# Designing a minibinder against a bacterial DUF433 protein

A methionine on a loop is the most distinctive residue of this site, lying beside an arginine and near a short stretch rich in aspartate and tyrosine. The target is a bacterial DUF433 domain-containing protein, and the binder is an 89-residue minibinder. All the complexes are computer models, so every outcome is a prediction, not a measurement.

Target sequence: MTIPRELQNILSSDPDVMGGAICFTDTRIPVDILLDNVAAGTDWDEFYDAYPDLTPEMVKPVLQWENRQARRAMGLELVH

Starting binder: MEHFRLEIKKMPGRSGRQVVVFITDLETGLKFEAVIYARSKGGFTAFLEPYDSLEKEKYSEEEIEKKKEEALKYLKEKAEEILKLAGLR

Structure prediction before any mutation:
Amino acid sequence: MTIPRELQNILSSDPDVMGGAICFTDTRIPVDILLDNVAAGTDWDEFYDAYPDLTPEMVKPVLQWENRQARRAMGLELVH
Amino acid sequence: MEHFRLEIKKMPGRSGRQVVVFITDLETGLKFEAVIYARSKGGFTAFLEPYDSLEKEKYSEEEIEKKKEEALKYLKEKAEEILKLAGLR
């Protein structure tokens, strides 16, 4: 498992936390939780109530990184 | 007959809404670290991952995922009781 360099301040893996799952740093919330909720189309107000240790500051960089990967894969990156 | 053992690992602090729980499947020895959050208007969030268990190496990903789903069901059955003990109900 490899955490993207630009996300290493936000995500971490610790063998003593959630079996070494990639989690938001200083939480026990695996990044898969966010990714699955985005795929299901959940309400953001409900999401932050469900996972109160997460903040938009933590979540937004992961979403931006995900968007960049999707654009790269589909050839949708800006030329300029 | 109960096939799961649950142990509360961490109670929330005064301002926290989180309870950390360890669950052991007594049939396989598989272990799960679980989190319960009390939601602001009632209800809860619950999730878990397999952890630090020699038994994990004995089973396929499919078998572990099946037991994870069973452990999650068990956790959800116990969640309200756990939140009550933690002072979050």
């Amino acid at each position: 498992m490899t955490i993207p360099r630009e996300l290493q301040n936000i995500l971490s893996s610790d063998p003593d936390v959630m079996g070494g799952a990639i989690c938001f740093t200083d939480t026990r919330i695996p990044v898969d939780i966010l990714l699955d909720n985005v795929a299901a189309g959940t309400d953001w107000d409900e999401f932050y109530d469900a996972y109160p240790d997460l903040t938009p500051e933590m979540v937004k960089p992961v979403l931006q990184w995900e968007n960049r990967q999707a654009r790269r894969a589909m050839g949708l990156e800006l030329v300029h | 007959m109960e096939h799961f053992r649950l142990e509360i690992k961490k109670m929330p602090g005064r301002s926290g809404r989180q309870v950390v729980v360890f669950i052991t499947d007594l049939e396989t020895g598989l272990k799960f670290e679980a989190v319960i959050y009390a939601r602001s208007k009632g209800g809860f969030t619950a999730f878990l991952e397999p952890y630090d268990s020699l038994e994990k190496e004995k089973y396929s990903e499919e078998e572990i995922e099946k037991k994870k789903e069973e452990a999650l069901k068990y956790l959800k059955e116990k969640a309200e009781e756990i939140l009550k003990l933690a002072g979050l109900r």

The binder initially lays two strands across the site. Its Glu33 meets the target's Met18 and Arg28, while its Phe47 rests on a hydrophobic patch that includes the same methionine. Its Tyr37 reaches the target's Asp53, and its Arg17 and Ser40 engage the target's Asp49.

Each round mutates the reference, meaning the best design so far, and is judged against it. Mutated positions always belong to the binder.

## Round 1: lysine 10 to glutamine, arginine 39 to methionine

Lys10, in a loop, has no stable contact, while Arg39, on the third strand, lies against the target's Ala50. The pair of mutations gives a large predicted loss and is dropped.

Met39 still touches that alanine and Gln10 grazes the target's Arg28, but the binder's Thr45 loses its hydrogen bond to the Ala50 backbone. Removing positive charge near the target's Asp49 may be the cost.

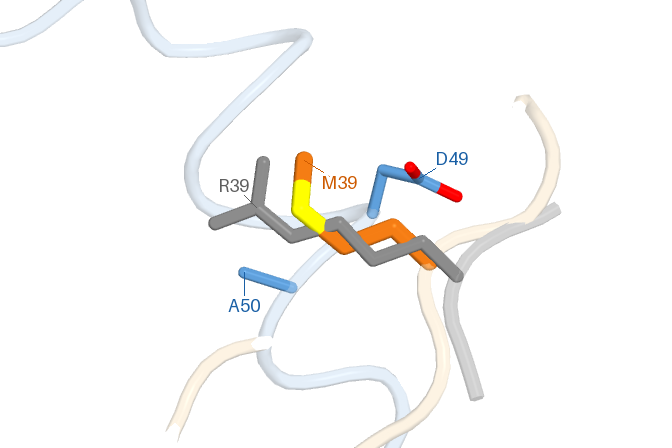
Arginine 39 to methionine beside the target's Asp49 and Ala50, with the old side chain gray, the new one orange and target residues blue. Only one of the repeated predictions is pictured each time, with dashes for its possible hydrogen bonds; the text follows the consensus of the predictions, so the two can differ.

## Round 2: glycine 13 to serine, arginine 39 to lysine

Gly13 is a loop residue without a steady partner, and Arg39 rests on the target's Ala50. By the model, this variant is more likely to bind, and it becomes the reference.

Ser13 hydrogen-bonds to the target's Asp53, while Lys39 keeps both the Ala50 contact and the charge. A hydroxyl suits a carboxylate, so the new bond plausibly helps, though neither mutation is tested alone.

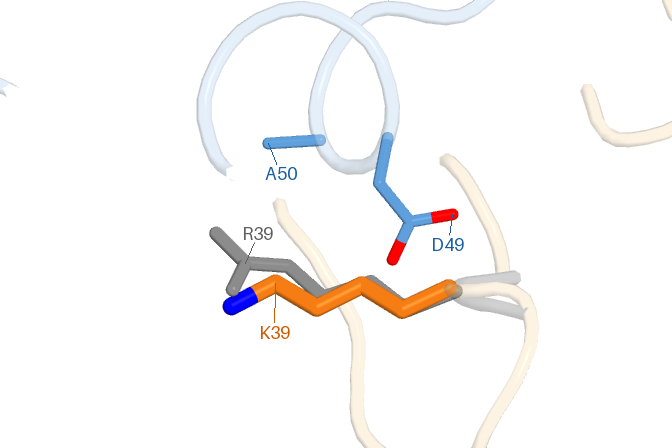
Arginine 39 to lysine, with the target's Asp49 and Ala50.

## Round 3: arginine 17 to glutamate, leucine 48 to histidine

Arg17 reaches from its loop to form a salt bridge with the target's Asp49 and lean on its Pro52. Leu48, on the fourth strand, brushes the target's Met18. Predicted binding falls sharply, so the reference stands.

His48 packs against the target's Met18 and Ala21, but Glu17 holds nothing. The charge reversal probably turns attraction to Asp49 into repulsion.

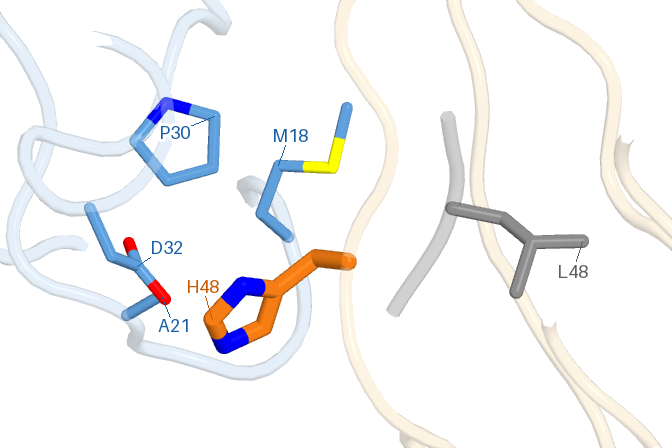
Leucine 48 to histidine among the target's Met18, Ala21, Pro30 and Asp32.

## Round 4: serine 15 to alanine, proline 50 to aspartate

In the reference, loop residue Ser15 touches the target's Pro52 and hydrogen-bonds to its Asp53 through both backbone and side chain. Pro50, on the fourth strand, skims the target's Met18 and Gly19. The result is a large predicted loss, and neither mutation is kept.

The model cannot place this binder reliably, so new contacts are unknown. Losing the serine hydroxyl is one possible cause.

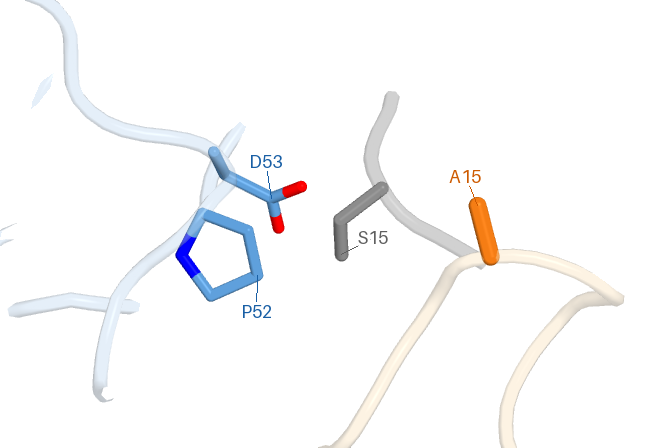
Serine 15 to alanine, with the target's Pro52 and Asp53.

## Round 5: glutamine 18 to methionine, aspartate 52 to proline

The binder's Gln18, on the second strand, just reaches the target's Arg28 and Asp53, and its loop residue Asp52 has no lasting contact. Together the mutations bring a predicted gain, and both go into the new reference.

The binder's Met18 now lies along the target's Arg28, and its Pro52 settles on the target's Gly19. Methionine can pack against arginine's aliphatic stem and proline may steady the loop; either could contribute.

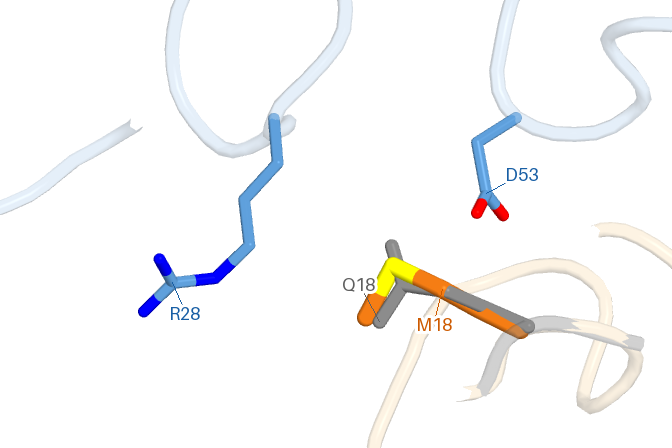
Glutamine 18 to methionine near the target's Arg28 and Asp53.

## Round 6: lysine 39 to proline, serine 40 to proline

Lys39 contacts the target's Ala50, and Ser40, in the following loop, bonds to its Asp49 through backbone and side chain. The double proline is much less likely to bind, by the model, and is set aside.

Pro39 keeps the alanine contact, but Pro40 has neither an amide hydrogen nor a hydroxyl to offer. The binder's Arg17 also loses its salt bridge, suggesting that the whole grip on Asp49 loosens.

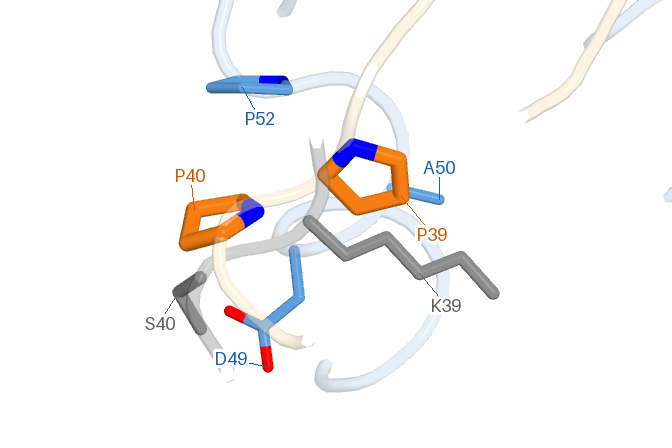
Lysine 39 to proline and serine 40 to proline, facing the target's Asp49, Ala50 and Pro52.

## Round 7: arginine 14 to lysine, threonine 24 to glutamate

Loop residue Arg14 packs against the target's Asp53 and makes a backbone hydrogen bond to it. Thr24, on the second strand, has no regular partner. The prediction is essentially unchanged, and the reference stays.

Lys14 gives up the packing but preserves the backbone bond and positive charge, which may be enough. Glu24 finds no partner either.

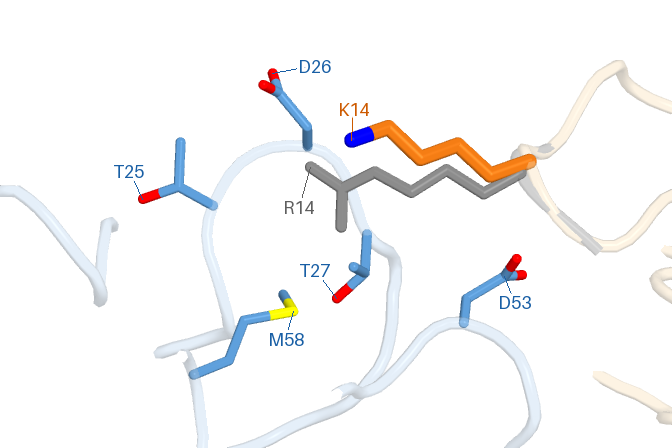
Arginine 14 to lysine, with the target's Asp26, Thr27, Asp53 and Met58.

## Round 8: serine 13 to arginine, proline 52 to glutamate

Ser13 bonds to the target's Asp53, and the binder's Pro52 sits on the target's Gly19. A large predicted loss follows, leaving the reference in place.

Neither new residue holds a contact, and the binder's Arg14 and Ser15 lose their backbone bonds to Asp53. Arginine may be too long for this loop position, although the lost proline could matter too.

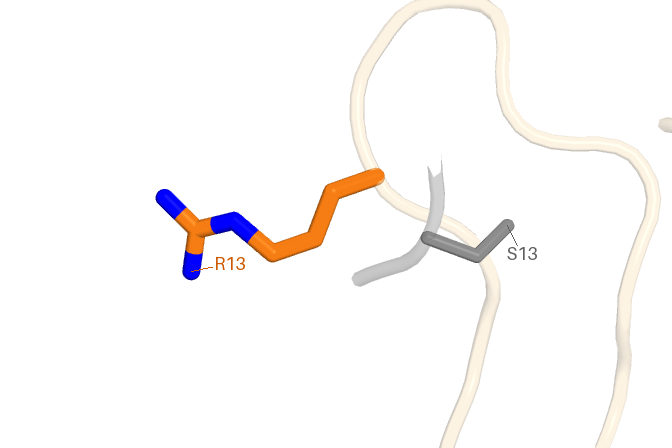
Serine 13 to arginine, with the old binder laid onto the new pose and no target residue close enough to draw.

## Round 9: glutamate 33 to tryptophan, lysine 39 to isoleucine

Glu33, on the third strand, packs against the target's Met18, hydrogen-bonds to its backbone and forms a salt bridge with Arg28. Lys39 touches the target's Ala50. The model rates this variant far less likely to bind, and it is discarded.

No trustworthy pose emerges. Both mutations put hydrophobic groups where a charge lay near an opposite one on the target, which may explain the loss.

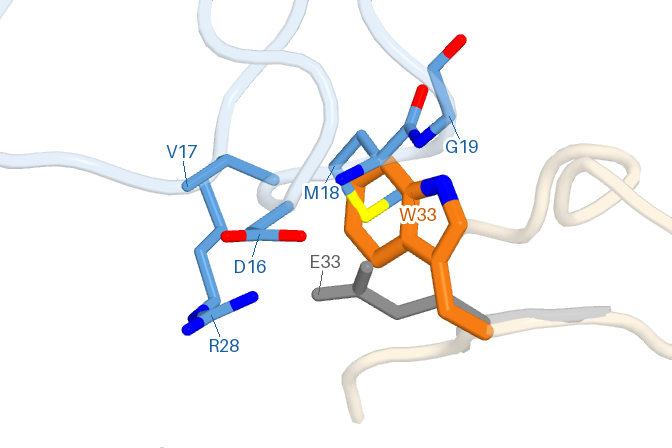
Glutamate 33 to tryptophan, laid onto the earlier design's pose, near the target's Met18, Gly19 and Arg28.

## Round 10: serine 13 to asparagine, arginine 14 to lysine

Both loop residues hydrogen-bond to the target's Asp53, Arg14 through its backbone. Predicted binding stays about level, so the reference is retained.

Asn13 keeps a hydrogen bond and adds packing against the aspartate, while Lys14 now only grazes it. Another compact polar donor can apparently stand in for serine.

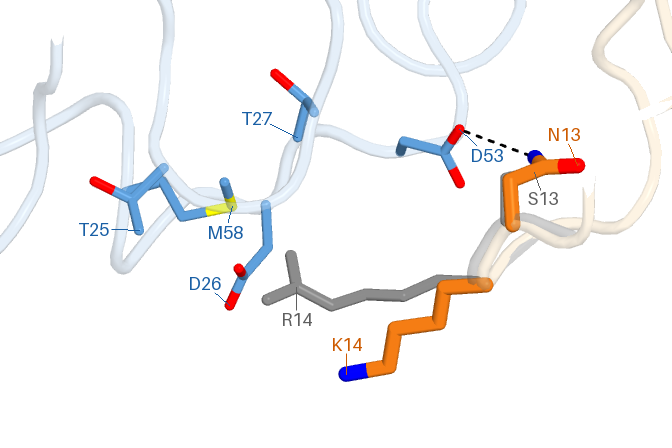
Serine 13 to asparagine and arginine 14 to lysine, with the target's Asp26, Thr27 and Asp53.

## Round 11: serine 15 to arginine, arginine 17 to glutamine

Ser15 bonds to the target's Asp53, Arg17 pairs with its Asp49, and both touch its Pro52. This is a predicted loss, and the mutations are not carried forward.

Arg15 keeps the backbone bond to Asp53 but trades the side-chain bond for one to the target's Pro52 backbone. Gln17 has no steady contact, and the extra arginine seems not to replace the missing salt bridge.

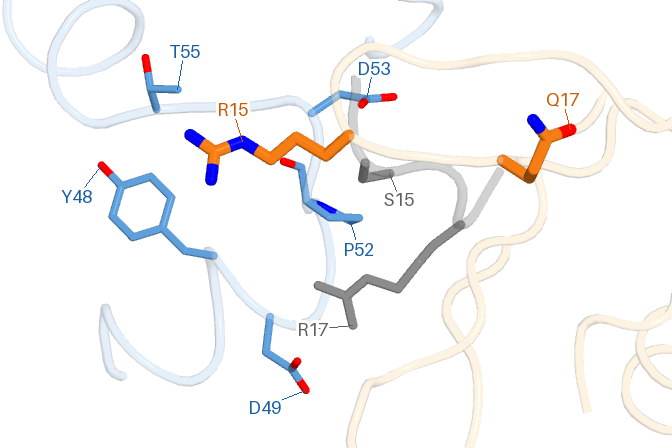
Serine 15 to arginine and arginine 17 to glutamine, near the target's Asp49, Pro52 and Asp53.

## Round 12: glutamate 33 to asparagine, lysine 39 to glutamate

Glu33 engages the target's Met18 and Arg28, and Lys39 its Ala50. The predicted loss is large, and the reference remains.

The pose is too uncertain to read contacts from. Asparagine cannot form the salt bridge to Arg28, and Glu39 brings negative charge near the target's Asp49, so either might be responsible.

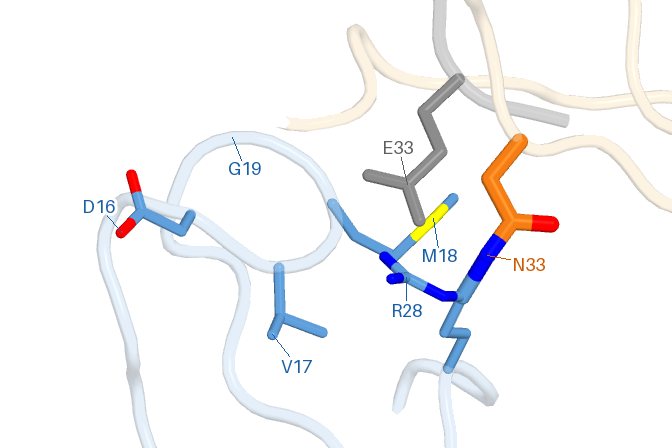
Glutamate 33 to asparagine, with the target's Val17, Met18, Gly19 and Arg28.

## Round 13: tyrosine 37 to lysine, proline 50 to leucine

Tyr37, on the third strand, packs against the target's Ile29, Pro52 and Asp53 and hydrogen-bonds to that aspartate. Pro50 lightly touches the target's Gly19. Binding is predicted to be much less likely, and the pair is dropped.

The model settles on no convincing arrangement. Lysine could in principle pair with Asp53, but it probably cannot replace the ring's flat packing surface; the leucine's part is unknown.

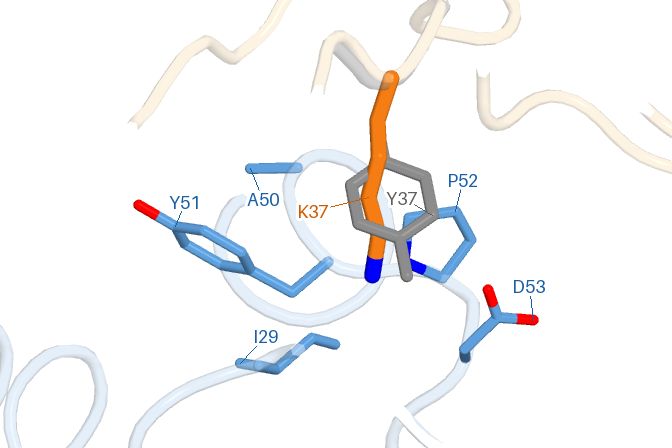
Tyrosine 37 to lysine, laid onto the earlier design's pose, beside the target's Ile29, Pro52 and Asp53.

## Round 14: serine 15 to arginine, serine 40 to asparagine

Each serine bonds to a target aspartate through backbone and side chain, Ser15 to Asp53 and Ser40 to Asp49. Replacing both produces a steep predicted loss, and the reference holds.

There is no reliable pose. Arg15 allowed one in round 11, which casts some suspicion on Asn40, though the cost may come from disturbing both aspartate contacts at once.

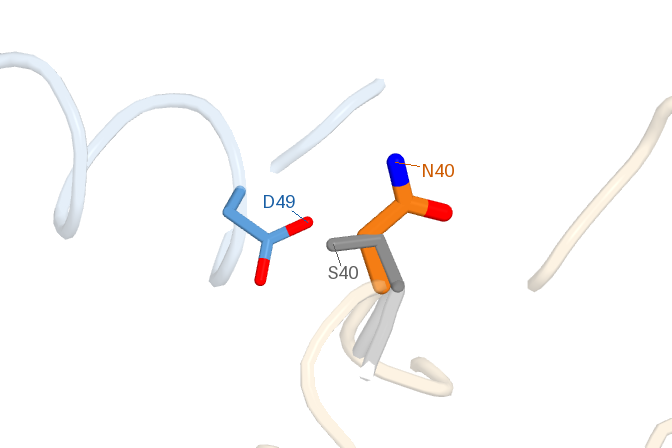
Serine 40 to asparagine, laid onto the earlier design's pose, next to the target's Asp49.

## Round 15: arginine 14 to glutamate, tyrosine 37 to phenylalanine

Arg14 and Tyr37 both pack against and hydrogen-bond to the target's Asp53, with the tyrosine also covering its Ile29 and Pro52. The model predicts a large loss, so neither mutation stays.

The binder's placement is uncertain. Phenylalanine keeps the ring but lacks the hydroxyl, while glutamate may repel Asp53, and these effects cannot be separated.

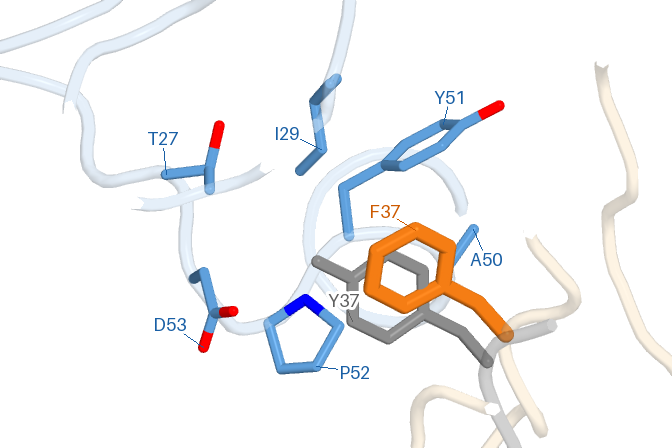
Tyrosine 37 to phenylalanine among the target's Ile29, Tyr51, Pro52 and Asp53.

## Round 16: arginine 17 to glutamine, glutamate 33 to proline

Arg17 forms a salt bridge with the target's Asp49, and Glu33 forms one with its Arg28 while also holding its Met18. By the model the variant is less likely to bind, and the reference is kept.

Gln17 just skims the target's Pro52, and Pro33 retains only packing on the target's Met18. The missing salt bridges probably account for the loss. New packing by the binder's Val20 and Pro50 may cushion it, but the contacts do not fully explain why it is milder than in other rounds that replace Glu33.

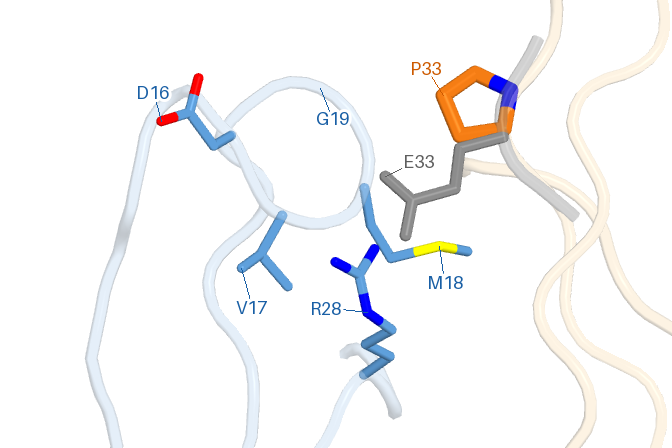
Glutamate 33 to proline, with the target's Val17, Met18, Gly19 and Arg28.

## Round 17: methionine 18 to isoleucine, tyrosine 37 to glutamate

The binder's Met18 lies along the target's Arg28, and Tyr37 spans the target's Ile29, Pro52 and Asp53. The outcome is a large predicted loss, and the variant is rejected.

No dependable pose is found. Glutamate removes the ring and puts a like charge beside Asp53, a plausible cause, while the effect of the branched isoleucine is unresolved.

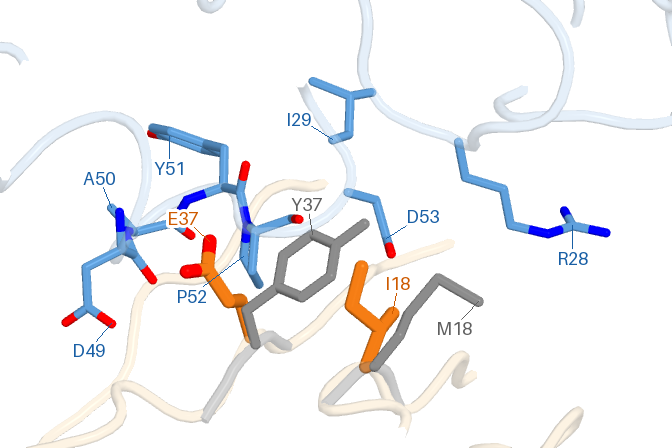
Methionine 18 to isoleucine and tyrosine 37 to glutamate, laid onto the earlier design's pose, near the target's Arg28, Ile29, Pro52 and Asp53.

## The final design

The best design is the one from round 5, which has a confidently modeled interface and a predicted gain over the start. It carries glycine 13 to serine, glutamine 18 to methionine, arginine 39 to lysine and aspartate 52 to proline.

Final binder: MEHFRLEIKKMPSRSGRMVVVFITDLETGLKFEAVIYAKSKGGFTAFLEPYPSLEKEKYSEEEIEKKKEEALKYLKEKAEEILKLAGLR

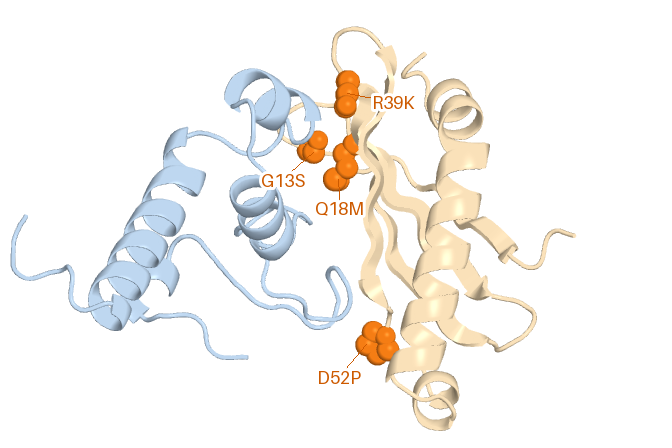
The whole final complex, with the target pale blue, the binder pale orange and side chains that differ from the start as orange spheres.

## What this target wants

Because the mutations come in pairs, preferences at single positions are inferences. The predictions favor surrounding the target's two aspartates with hydrogen-bond donors and positive charge. For Asp53, that means serine or asparagine at binder position 13, arginine or lysine at 14, serine at 15 and tyrosine at 37. For Asp49, it means the binder's Arg17 and Ser40, with a positive residue at 39 resting on the target's Ala50.

Around the target's Met18 and Arg28, the model favors glutamate at binder position 33. The binder's methionine at 18 and proline at 52, introduced together, add packing on the target's Arg28 and Gly19. Phe47 covers the target's Met18, Ile29, Pro30, Ile33 and Tyr51, and Thr45 bonds to the target's Ala50 backbone, although neither binder residue is ever mutated.

The predictions argue against acidic residues at binder positions 14, 17, 37 and 39, long side chains in place of the serines at 13 and 15, prolines at 39 and 40, and any loss of the tyrosine at 37 or the salt bridges at 17 and 33.